# Designing a nanobody against a Chloroflexota GTP-binding protein

The target is a GTP-binding protein from Chloroflexota bacteria, or possibly one domain of it.

Target sequence: MEKNNSFQMKICVVGTFAVGKSSLVRRFVENRFDSHYVNTIGATIRQKKLIWDGLSINMNIWDMEDNTDVMHSSYLWEANAFLAVCDLSRLQTIPFLWSNIRQLQIHYPNVPVIVAGNKVDLVKQPRLPLPDDLQESVEAVVLTSAKTGENVYRLFSLMANKMVAPAAVSVY

Starting nanobody: QVQLVESGGGLVQPRGSLRLSCAASGFTISDYAISWYRQAPGKEREMVSTILMRLGQTNYSDSVKGRFTISRDNAKNTVYLHMNSLKPEDTAVYYCNALTRRSRPWGQGTQVTVSS

Computed backbone of the complex, before any changes:
Amino acid sequence: MEKNNSFQMKICVVGTFAVGKSSLVRRFVENRFDSHYVNTIGATIRQKKLIWDGLSINMNIWDMEDNTDVMHSSYLWEANAFLAVCDLSRLQTIPFLWSNIRQLQIHYPNVPVIVAGNKVDLVKQPRLPLPDDLQESVEAVVLTSAKTGENVYRLFSLMANKMVAPAAVSVY
Amino acid sequence: QVQLVESGGGLVQPRGSLRLSCAASGFTISDYAISWYRQAPGKEREMVSTILMRLGQTNYSDSVKGRFTISRDNAKNTVYLHMNSLKPEDTAVYYCNALTRRSRPWGQGTQVTVSS
Repeated sequence: MEKNNSFQMKICVVGTFAVGKSSLVRRFVENRFDSHYVNTIGATIRQKKLIWDGLSINMNIWDMEDNTDVMHSSYLWEANAFLAVCDLSRLQTIPFLWSNIRQLQIHYPNVPVIVAGNKVDLVKQPRLPLPDDLQESVEAVVLTSAKTGENVYRLFSLMANKMVAPAAVSVY
Repeated sequence: QVQLVESGGGLVQPRGSLRLSCAASGFTISDYAISWYRQAPGKEREMVSTILMRLGQTNYSDSVKGRFTISRDNAKNTVYLHMNSLKPEDTAVYYCNALTRRSRPWGQGTQVTVSS
């Protein structure tokens, strides 16, 4: 039994090949060389402790390997939130994002989905097109760059904050 | 208007029990983290217990762990602090507050006095 005064939050990160989801997680955690992380078949788990209003939240971030059947993996069980990632510089990753969101919502209808449009540093006017039904159903959309760090801390801070105080949403 | 009102304090003998209530109006507690704090005379306010509704988890300071239990009644929009095995050092004004990005004014609190 791990003794600490921290709340535990499980986040599962999904996305197709080379969208930069692992780089997003590493950029947020900042301890790539000496961090405690666990490699397992199909996922890499990283941890980061965050503080809000004196609350300690230990984020357990499951970086899911890209594969054809991730939506049926037991690694998604007990997730408190999903992070679905696409690459804004490669338009073909956007339909895969839509499919991933729909599948997550079918299999886990009560778990919020947050969306990251990554690699904003590579596009002039970054926008993430979402069908109207997905725009209404996802919890938030954040445009990020793992390379520059743009909105990376904001993305993960938003995810943690939605577990603590859902009315305090920052979308910019 | 958002309000949290504490009640249920009083004078109690050591090893006694008390239940504090934190009644919310103007928002739904099931969407928030609610914490109990206490402040003894001459001391800083300290966190006692927290319930994180969306994670379904609770936490306690080391000084109260095993003696206090935080719980909720969503139908009454109320959080409780069940205090058992009370000690003189538990004497304080007890406050509840919702954890948000913005500070909320502290209420009047409810006095708990444990005397031999």

The site combines target strand residues, including Phe7, Gln8 and Leu55, with a helix ending in Lys162, Met163 and Val164, and the surrounding loops. Of the nanobody's three binding loops, CDR2 initially faces the strands and helix, CDR1 meets the helix end and the tail beyond, and CDR3 touches target Leu55. Numbering is sequential along each chain and follows no antibody scheme.

All structures and binding outcomes here are computed predictions, with nothing measured experimentally. Each candidate makes its swaps in the incumbent, the best design so far, and swapped residues always belong to the binder.

## Candidate 1

Gln57 to Pro in CDR2 comes with Arg101 to Ser in CDR3. Gln57 rests on target Phe7 and Gln8 and hydrogen-bonds to the latter's backbone, while Arg101 grazes target Asn161. Predicted affinity is seemingly far below the incumbent's. No reliable pose emerges, perhaps because proline cannot donate that hydrogen bond, though the swaps are not separated.

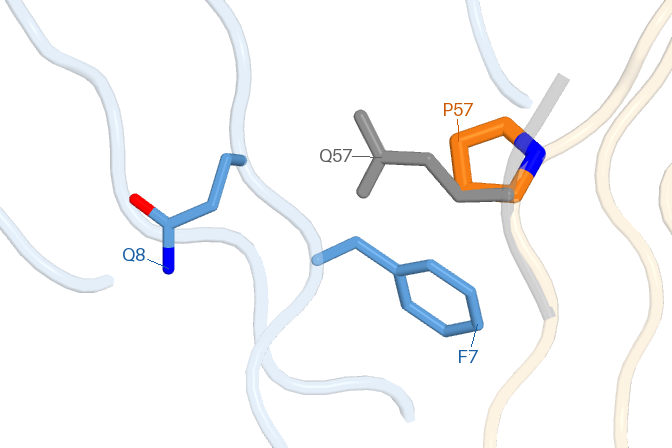
Gln57 (gray) to Pro (orange) is laid onto the incumbent's pose beside target Phe7 and Gln8 (blue). Throughout, dashed lines are the polar contacts of just the one model drawn; the text follows the consensus of the predictions, so the two can differ.

## Candidate 2

Arg54 to Tyr replaces a CDR2 residue that hydrogen-bonds to the target's Lys162 backbone and lies against Met163. The variant is predicted to bind far less strongly, and its placement is uncertain. Arginine's positive tip may suit the exposed carbonyls at the helix end in a way tyrosine cannot.

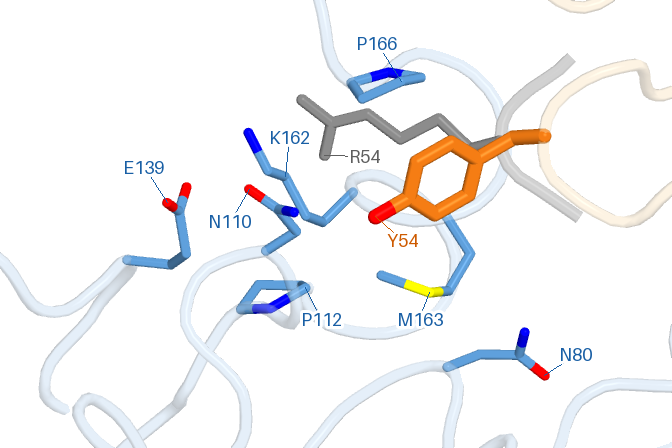
Arg54 to Tyr is shown with target Glu139, Lys162 and Met163.

## Candidate 3

Leu99 to Ile and Thr100 to Asn both alter CDR3. Leu99 contacts target Leu55, and Thr100 brushes target Asp53 and Ala165. With these swaps, the modelled interaction is about as strong, and the incumbent stays.

Ile99 reaches target Trp52, Asp53 and Leu55, and the Asn100 backbone hydrogen-bonds to Asp53. Binder Arg54 gains a salt bridge to target Glu139, and binder Leu55 meets target Met9. These extra contacts bring no evident advantage.

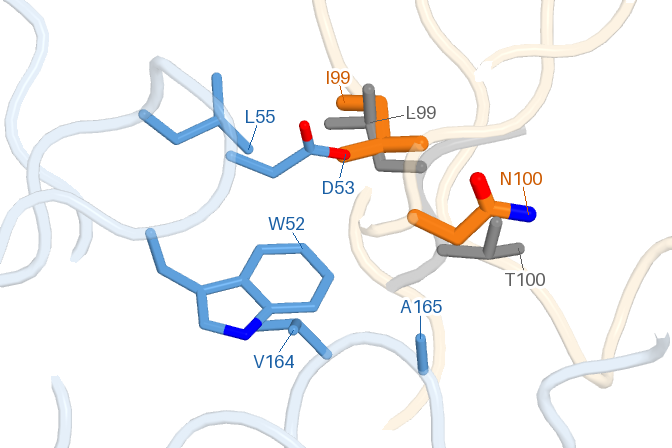
Leu99 to Ile and Thr100 to Asn appear with target Trp52, Asp53 and Leu55.

## Candidate 4

Thr50 to Met and Leu55 to Ser change CDR2, where Thr50 touches target Phe7 and binder Leu55 touches target Asn80 and Met163. The predicted effect: strongly unfavorable for binding. No dependable arrangement is found. Methionine may crowd Phe7, or polar serine may suit its surroundings poorly.

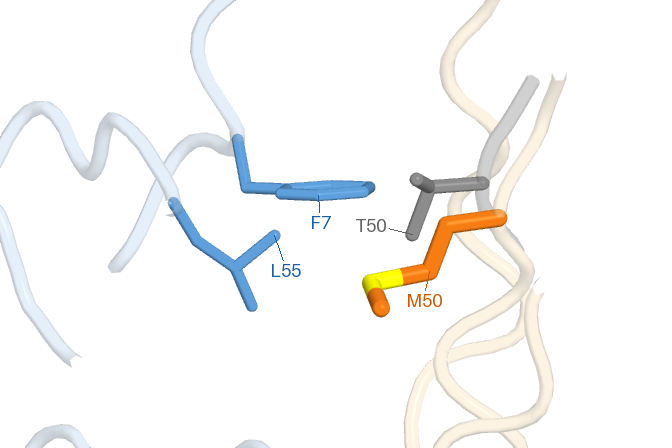
Thr50 to Met is drawn with target Phe7 and Leu55.

## Candidate 5

Asn59 to Gly removes a CDR2 side chain that leans on target Phe7. Computed affinity appears lower than the incumbent's, and the pose is unresolved. Glycine probably leaves the ring less covered and may loosen the binder's backbone.

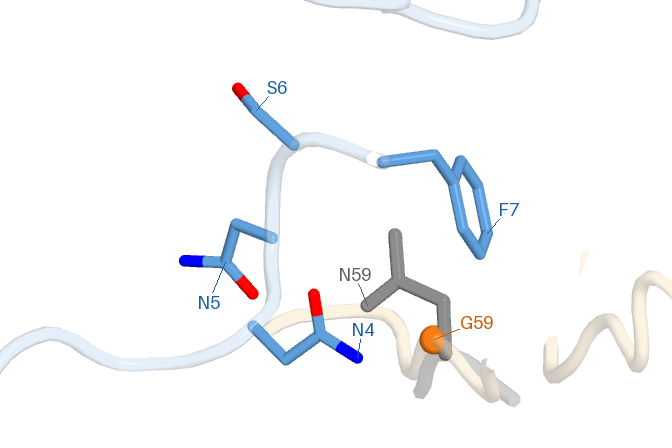
Asn59 to Gly is shown beside target Asn5, Ser6 and Phe7.

## Candidate 6

Tyr32 to Asp in CDR1 accompanies Arg101 to Met. Tyr32 sits against target Ala167, and Arg101 skims target Asn161. The variant is expected to bind about as strongly, and is not kept.

The pose shifts, leaving Asp32 in faint contact with target Val164 and Ala165, and Met101 without a steady partner. Binder Arg54 loses its bond to target Lys162, and both it and binder Leu55 leave target Met163. Gains may compensate: binder Leu55 reaches target Met9, and binder Thr100 meets target Ala167 and Ala168.

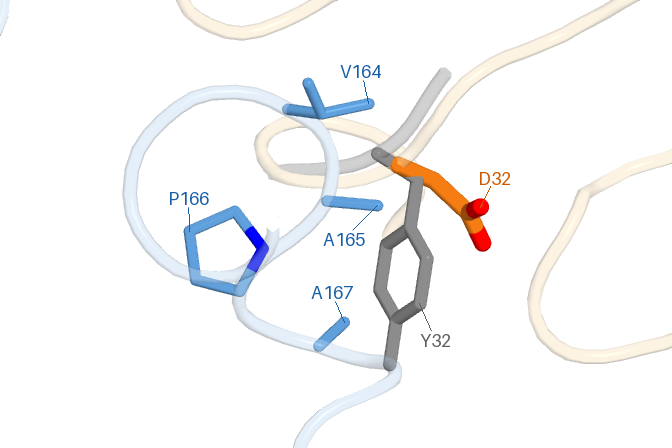
Tyr32 to Asp appears alongside target Val164 through Ala167.

## Candidate 7

Gln57 to Leu and Arg101 to Ala replace the hydrogen-bond partner of target Gln8 and a marginal contact with target Asn161. Due to this pair, the predicted interaction is severely undermined. The nanobody has no convincing placement. Leucine is close to glutamine in size, so the missing polar tip is a plausible cause.

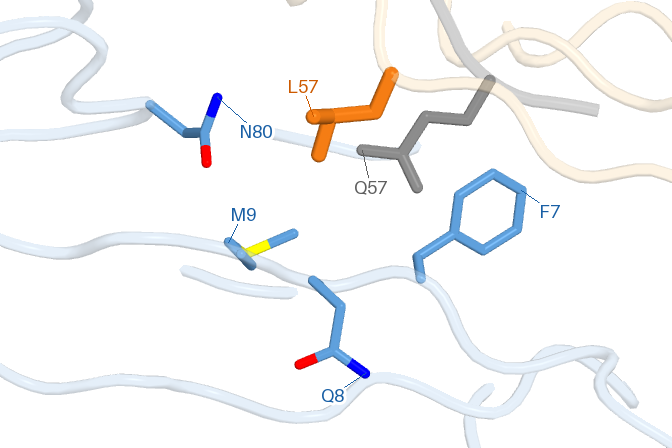
Gln57 to Leu is drawn with target Phe7, Gln8 and Met9.

## Candidate 8

Ser35 to Asn in CDR1 joins Leu52 to Phe in CDR2. Ser35 has no lasting target contact, whereas Leu52 nestles against target Phe7 and Val164. The computed effect: strongly unfavorable for binding. No trustworthy pose results. The ring may be too bulky here, although Asn35 could also contribute.

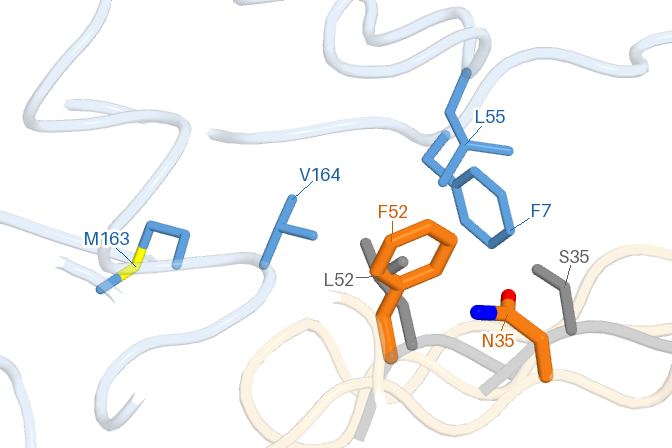
Leu52 to Phe and Ser35 to Asn appear with target Phe7, Leu55 and Val164.

## Candidate 9

Gln57 to Ile changes only the residue that touches target Phe7 and bonds to the Gln8 backbone. Predicted affinity seems far lower than the incumbent's, with no clear pose. This isolates position 57 and suggests that a purely nonpolar side chain cannot replace its hydrogen-bond donor.

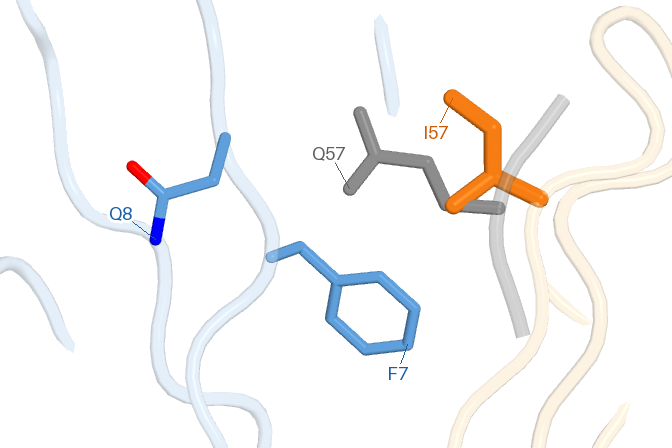
Gln57 to Ile is laid onto the incumbent's pose beside target Phe7 and Gln8.

## Candidate 10

Tyr32 to Asn removes the ring resting on target Ala167. In the prediction, the variant probably binds about as strongly, so the incumbent remains. The nanobody shifts, Asn32 grazes target Pro166, and binder Arg104 forms a salt bridge with target Asp53. As with aspartate here, rearrangement seems to cover for the lost ring.

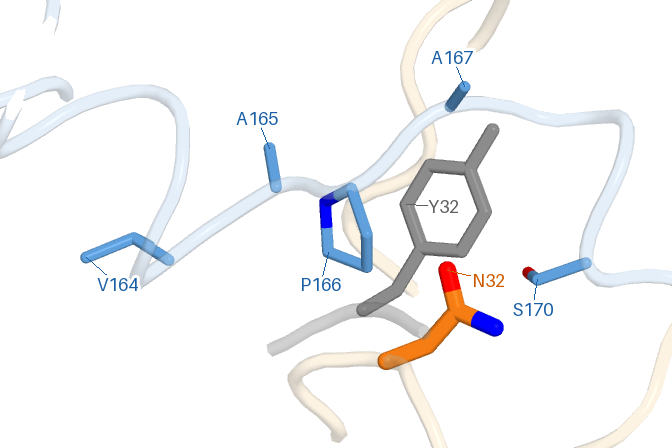
Tyr32 to Asn is shown with target Pro166 and Ala167.

## Candidate 11

Leu52 to Ile is paired with Arg101 to Gly. Leu52 contacts target Phe7 and Val164, and Arg101 hardly reaches target Asn161. Due to these swaps, the modelled interaction is reinforced, and both are carried forward.

Ile52 keeps both partners and adds target Leu55, while Gly101 brushes target Asp53. Isoleucine branches nearer the backbone and may fit this hydrophobic patch better, but glycine's flexibility could matter too.

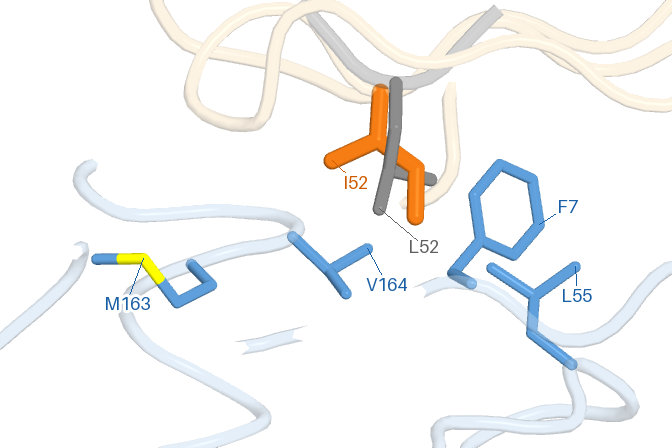
Leu52 to Ile is drawn with target Phe7, Leu55 and Val164.

## Candidate 12

Ile52 to Leu comes with Gly101 to Pro. Ile52 touches target Phe7, Leu55 and Val164, and Gly101 skims target Asp53. The predicted effect: unfavorable for binding.

In a shifted pose, Leu52 keeps target Phe7 and Val164 but misses Leu55, and Pro101 meets target Ala167. This fits a preference for isoleucine, although proline's rigidity is another explanation.

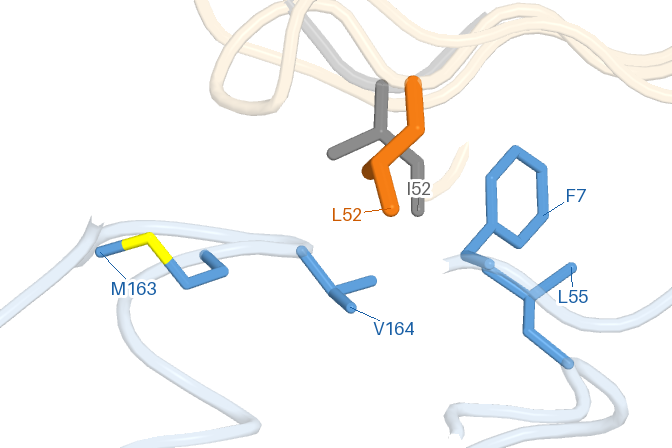
Ile52 to Leu appears with target Phe7, Leu55 and Val164.

## Candidate 13

Ile52 to Lys and Leu99 to Gly replace two residues that now both contact target Leu55 and Val164, with Ile52 also on target Phe7. Computed affinity is seemingly far below the incumbent's, and no pose is well supported. Burying a charge and deleting nearby hydrophobic packing could each be costly.

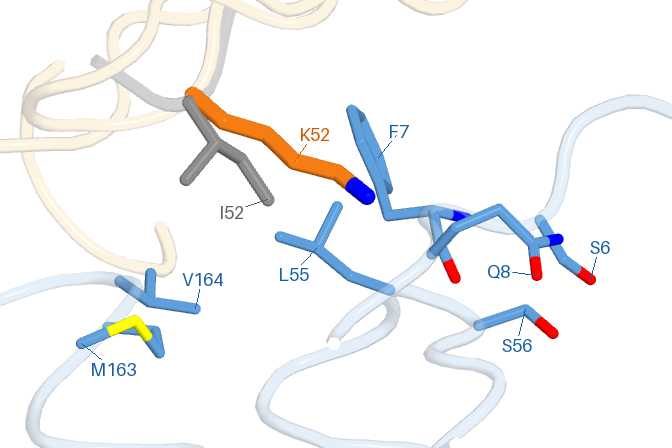
Ile52 to Lys is laid onto the incumbent's pose near target Phe7, Leu55 and Val164.

## Candidate 14

Leu55 to Ala accompanies Leu99 to His. Binder Leu55 lies against target Asn80 and Met163, and Leu99 against target Leu55 and Val164. The variant is predicted to bind more strongly and becomes the incumbent.

The pose moves. His99 touches target Asp53 and Leu55, hydrogen-bonding to the aspartate's side chain and backbone, and the backbones of binder Thr100 and Gly101 also bond to Asp53. Binder Ala55 and Ile52 reach target Met9.

In exchange, binder Ala33 loses its backbone bond to target Val164, Ile52 leaves target Leu55, and Gln57 stops packing against target Gln8. The polar network around Asp53 plausibly outweighs these losses, but neither swap can take sole credit.

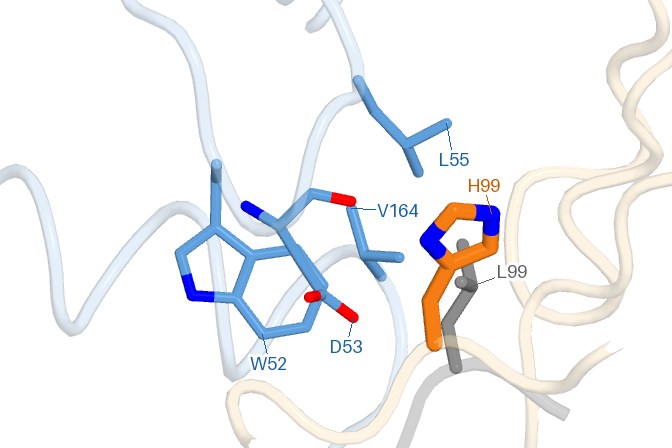
Leu99 to His is shown with target Trp52, Asp53 and Leu55.

## Candidate 15

Ser35 to Leu is combined with Ile52 to Ala. Ser35 now grazes target Leu55, while Ile52 covers target Phe7, Met9 and Val164. Due to these swaps, the predicted interaction is greatly weakened, with no settled placement. Alanine is probably too short to span the patch, and Leu35 may add crowding.

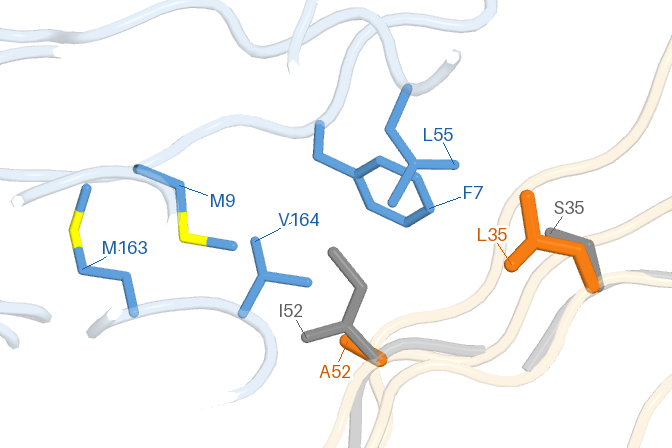
Ile52 to Ala and Ser35 to Leu are laid onto the incumbent's pose near target Phe7, Met9, Leu55 and Val164.

## Candidate 16

Gly26 to Tyr in CDR1 joins His99 to Asn. Gly26 has no consistent target partner, while His99 bonds to target Asp53 and touches target Leu55. The modelled effect: strongly unfavorable for binding. The pose is uncertain. Asparagine may lack histidine's reach and packing surface, or replacing glycine may distort CDR1.

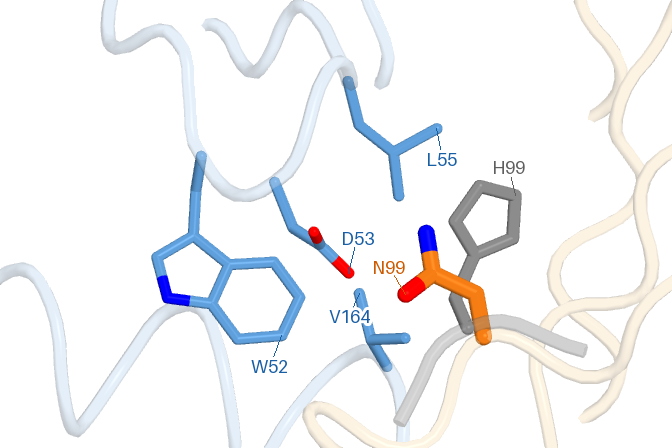
His99 to Asn is drawn with target Trp52, Asp53 and Leu55.

## Candidate 17

Gln57 to Lys alters a residue that still touches target Phe7 and hydrogen-bonds to the Gln8 backbone. Predicted affinity appears higher than the incumbent's, and the swap is kept.

Lys57 preserves both contacts and adds target Met9. Its long carbon chain probably supplies packing while its amine donates the hydrogen bond, a combination that proline, leucine and isoleucine cannot offer.

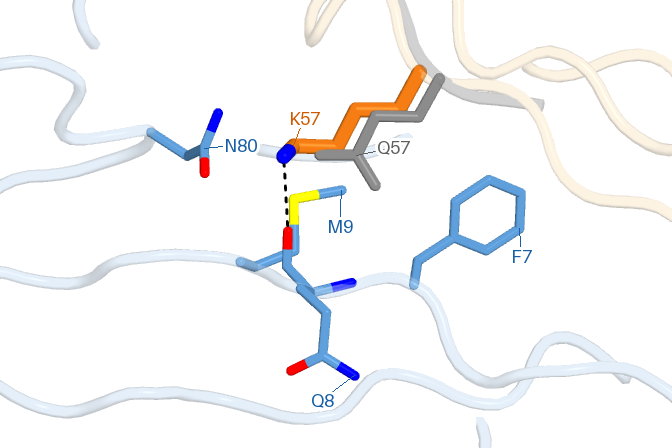
Gln57 to Lys appears with target Phe7, Gln8 and Met9.

## What this target wants from a binder

Candidate 17 is the best design overall, carrying Leu52 to Ile, Leu55 to Ala, Gln57 to Lys, Leu99 to His and Arg101 to Gly. It is predicted to bind far better than the start, through a confidently modelled interface.

Final sequence: QVQLVESGGGLVQPRGSLRLSCAASGFTISDYAISWYRQAPGKEREMVSTIIMRAGKTNYSDSVKGRFTISRDNAKNTVYLHMNSLKPEDTAVYYCNAHTGRSRPWGQGTQVTVSS

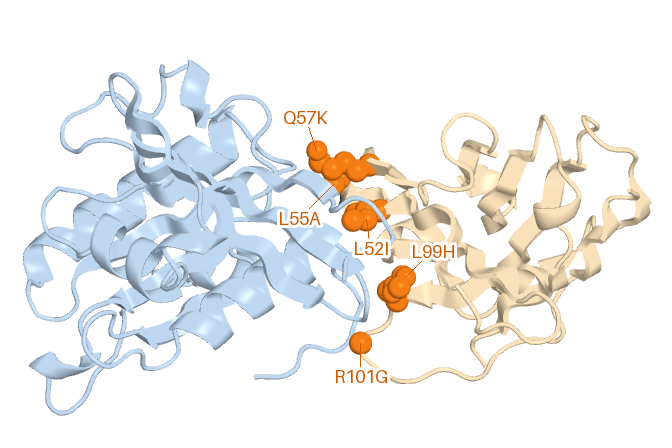
The final complex shows the target in pale blue and the binder in pale orange, with changed side chains as orange spheres.

The predictions favor a CDR2 that covers target Phe7, Met9 and Val164. Binder position 52 suits a medium aliphatic side chain, apparently isoleucine most of all, with Thr50 and Asn59 also against target Phe7. Position 57 suits a long, unbranched hydrogen-bond donor, with lysine the best tried. Binder Arg54 looks worth keeping for its bond to the target's Lys162 backbone and its salt bridge to Glu139.

In CDR3, they favor hydrogen bonds to target Asp53 from His99 and the backbones of Thr100 and Gly101, an arrangement seen alongside a small alanine at binder position 55. Binder position 32 tolerates smaller polar residues.

The clearest things to avoid in the binder are nonpolar residues at 57, tyrosine at 54 and glycine at 59. Paired swaps also argue, less directly, against bulky, tiny or charged residues at 52, and against glycine or asparagine at 99.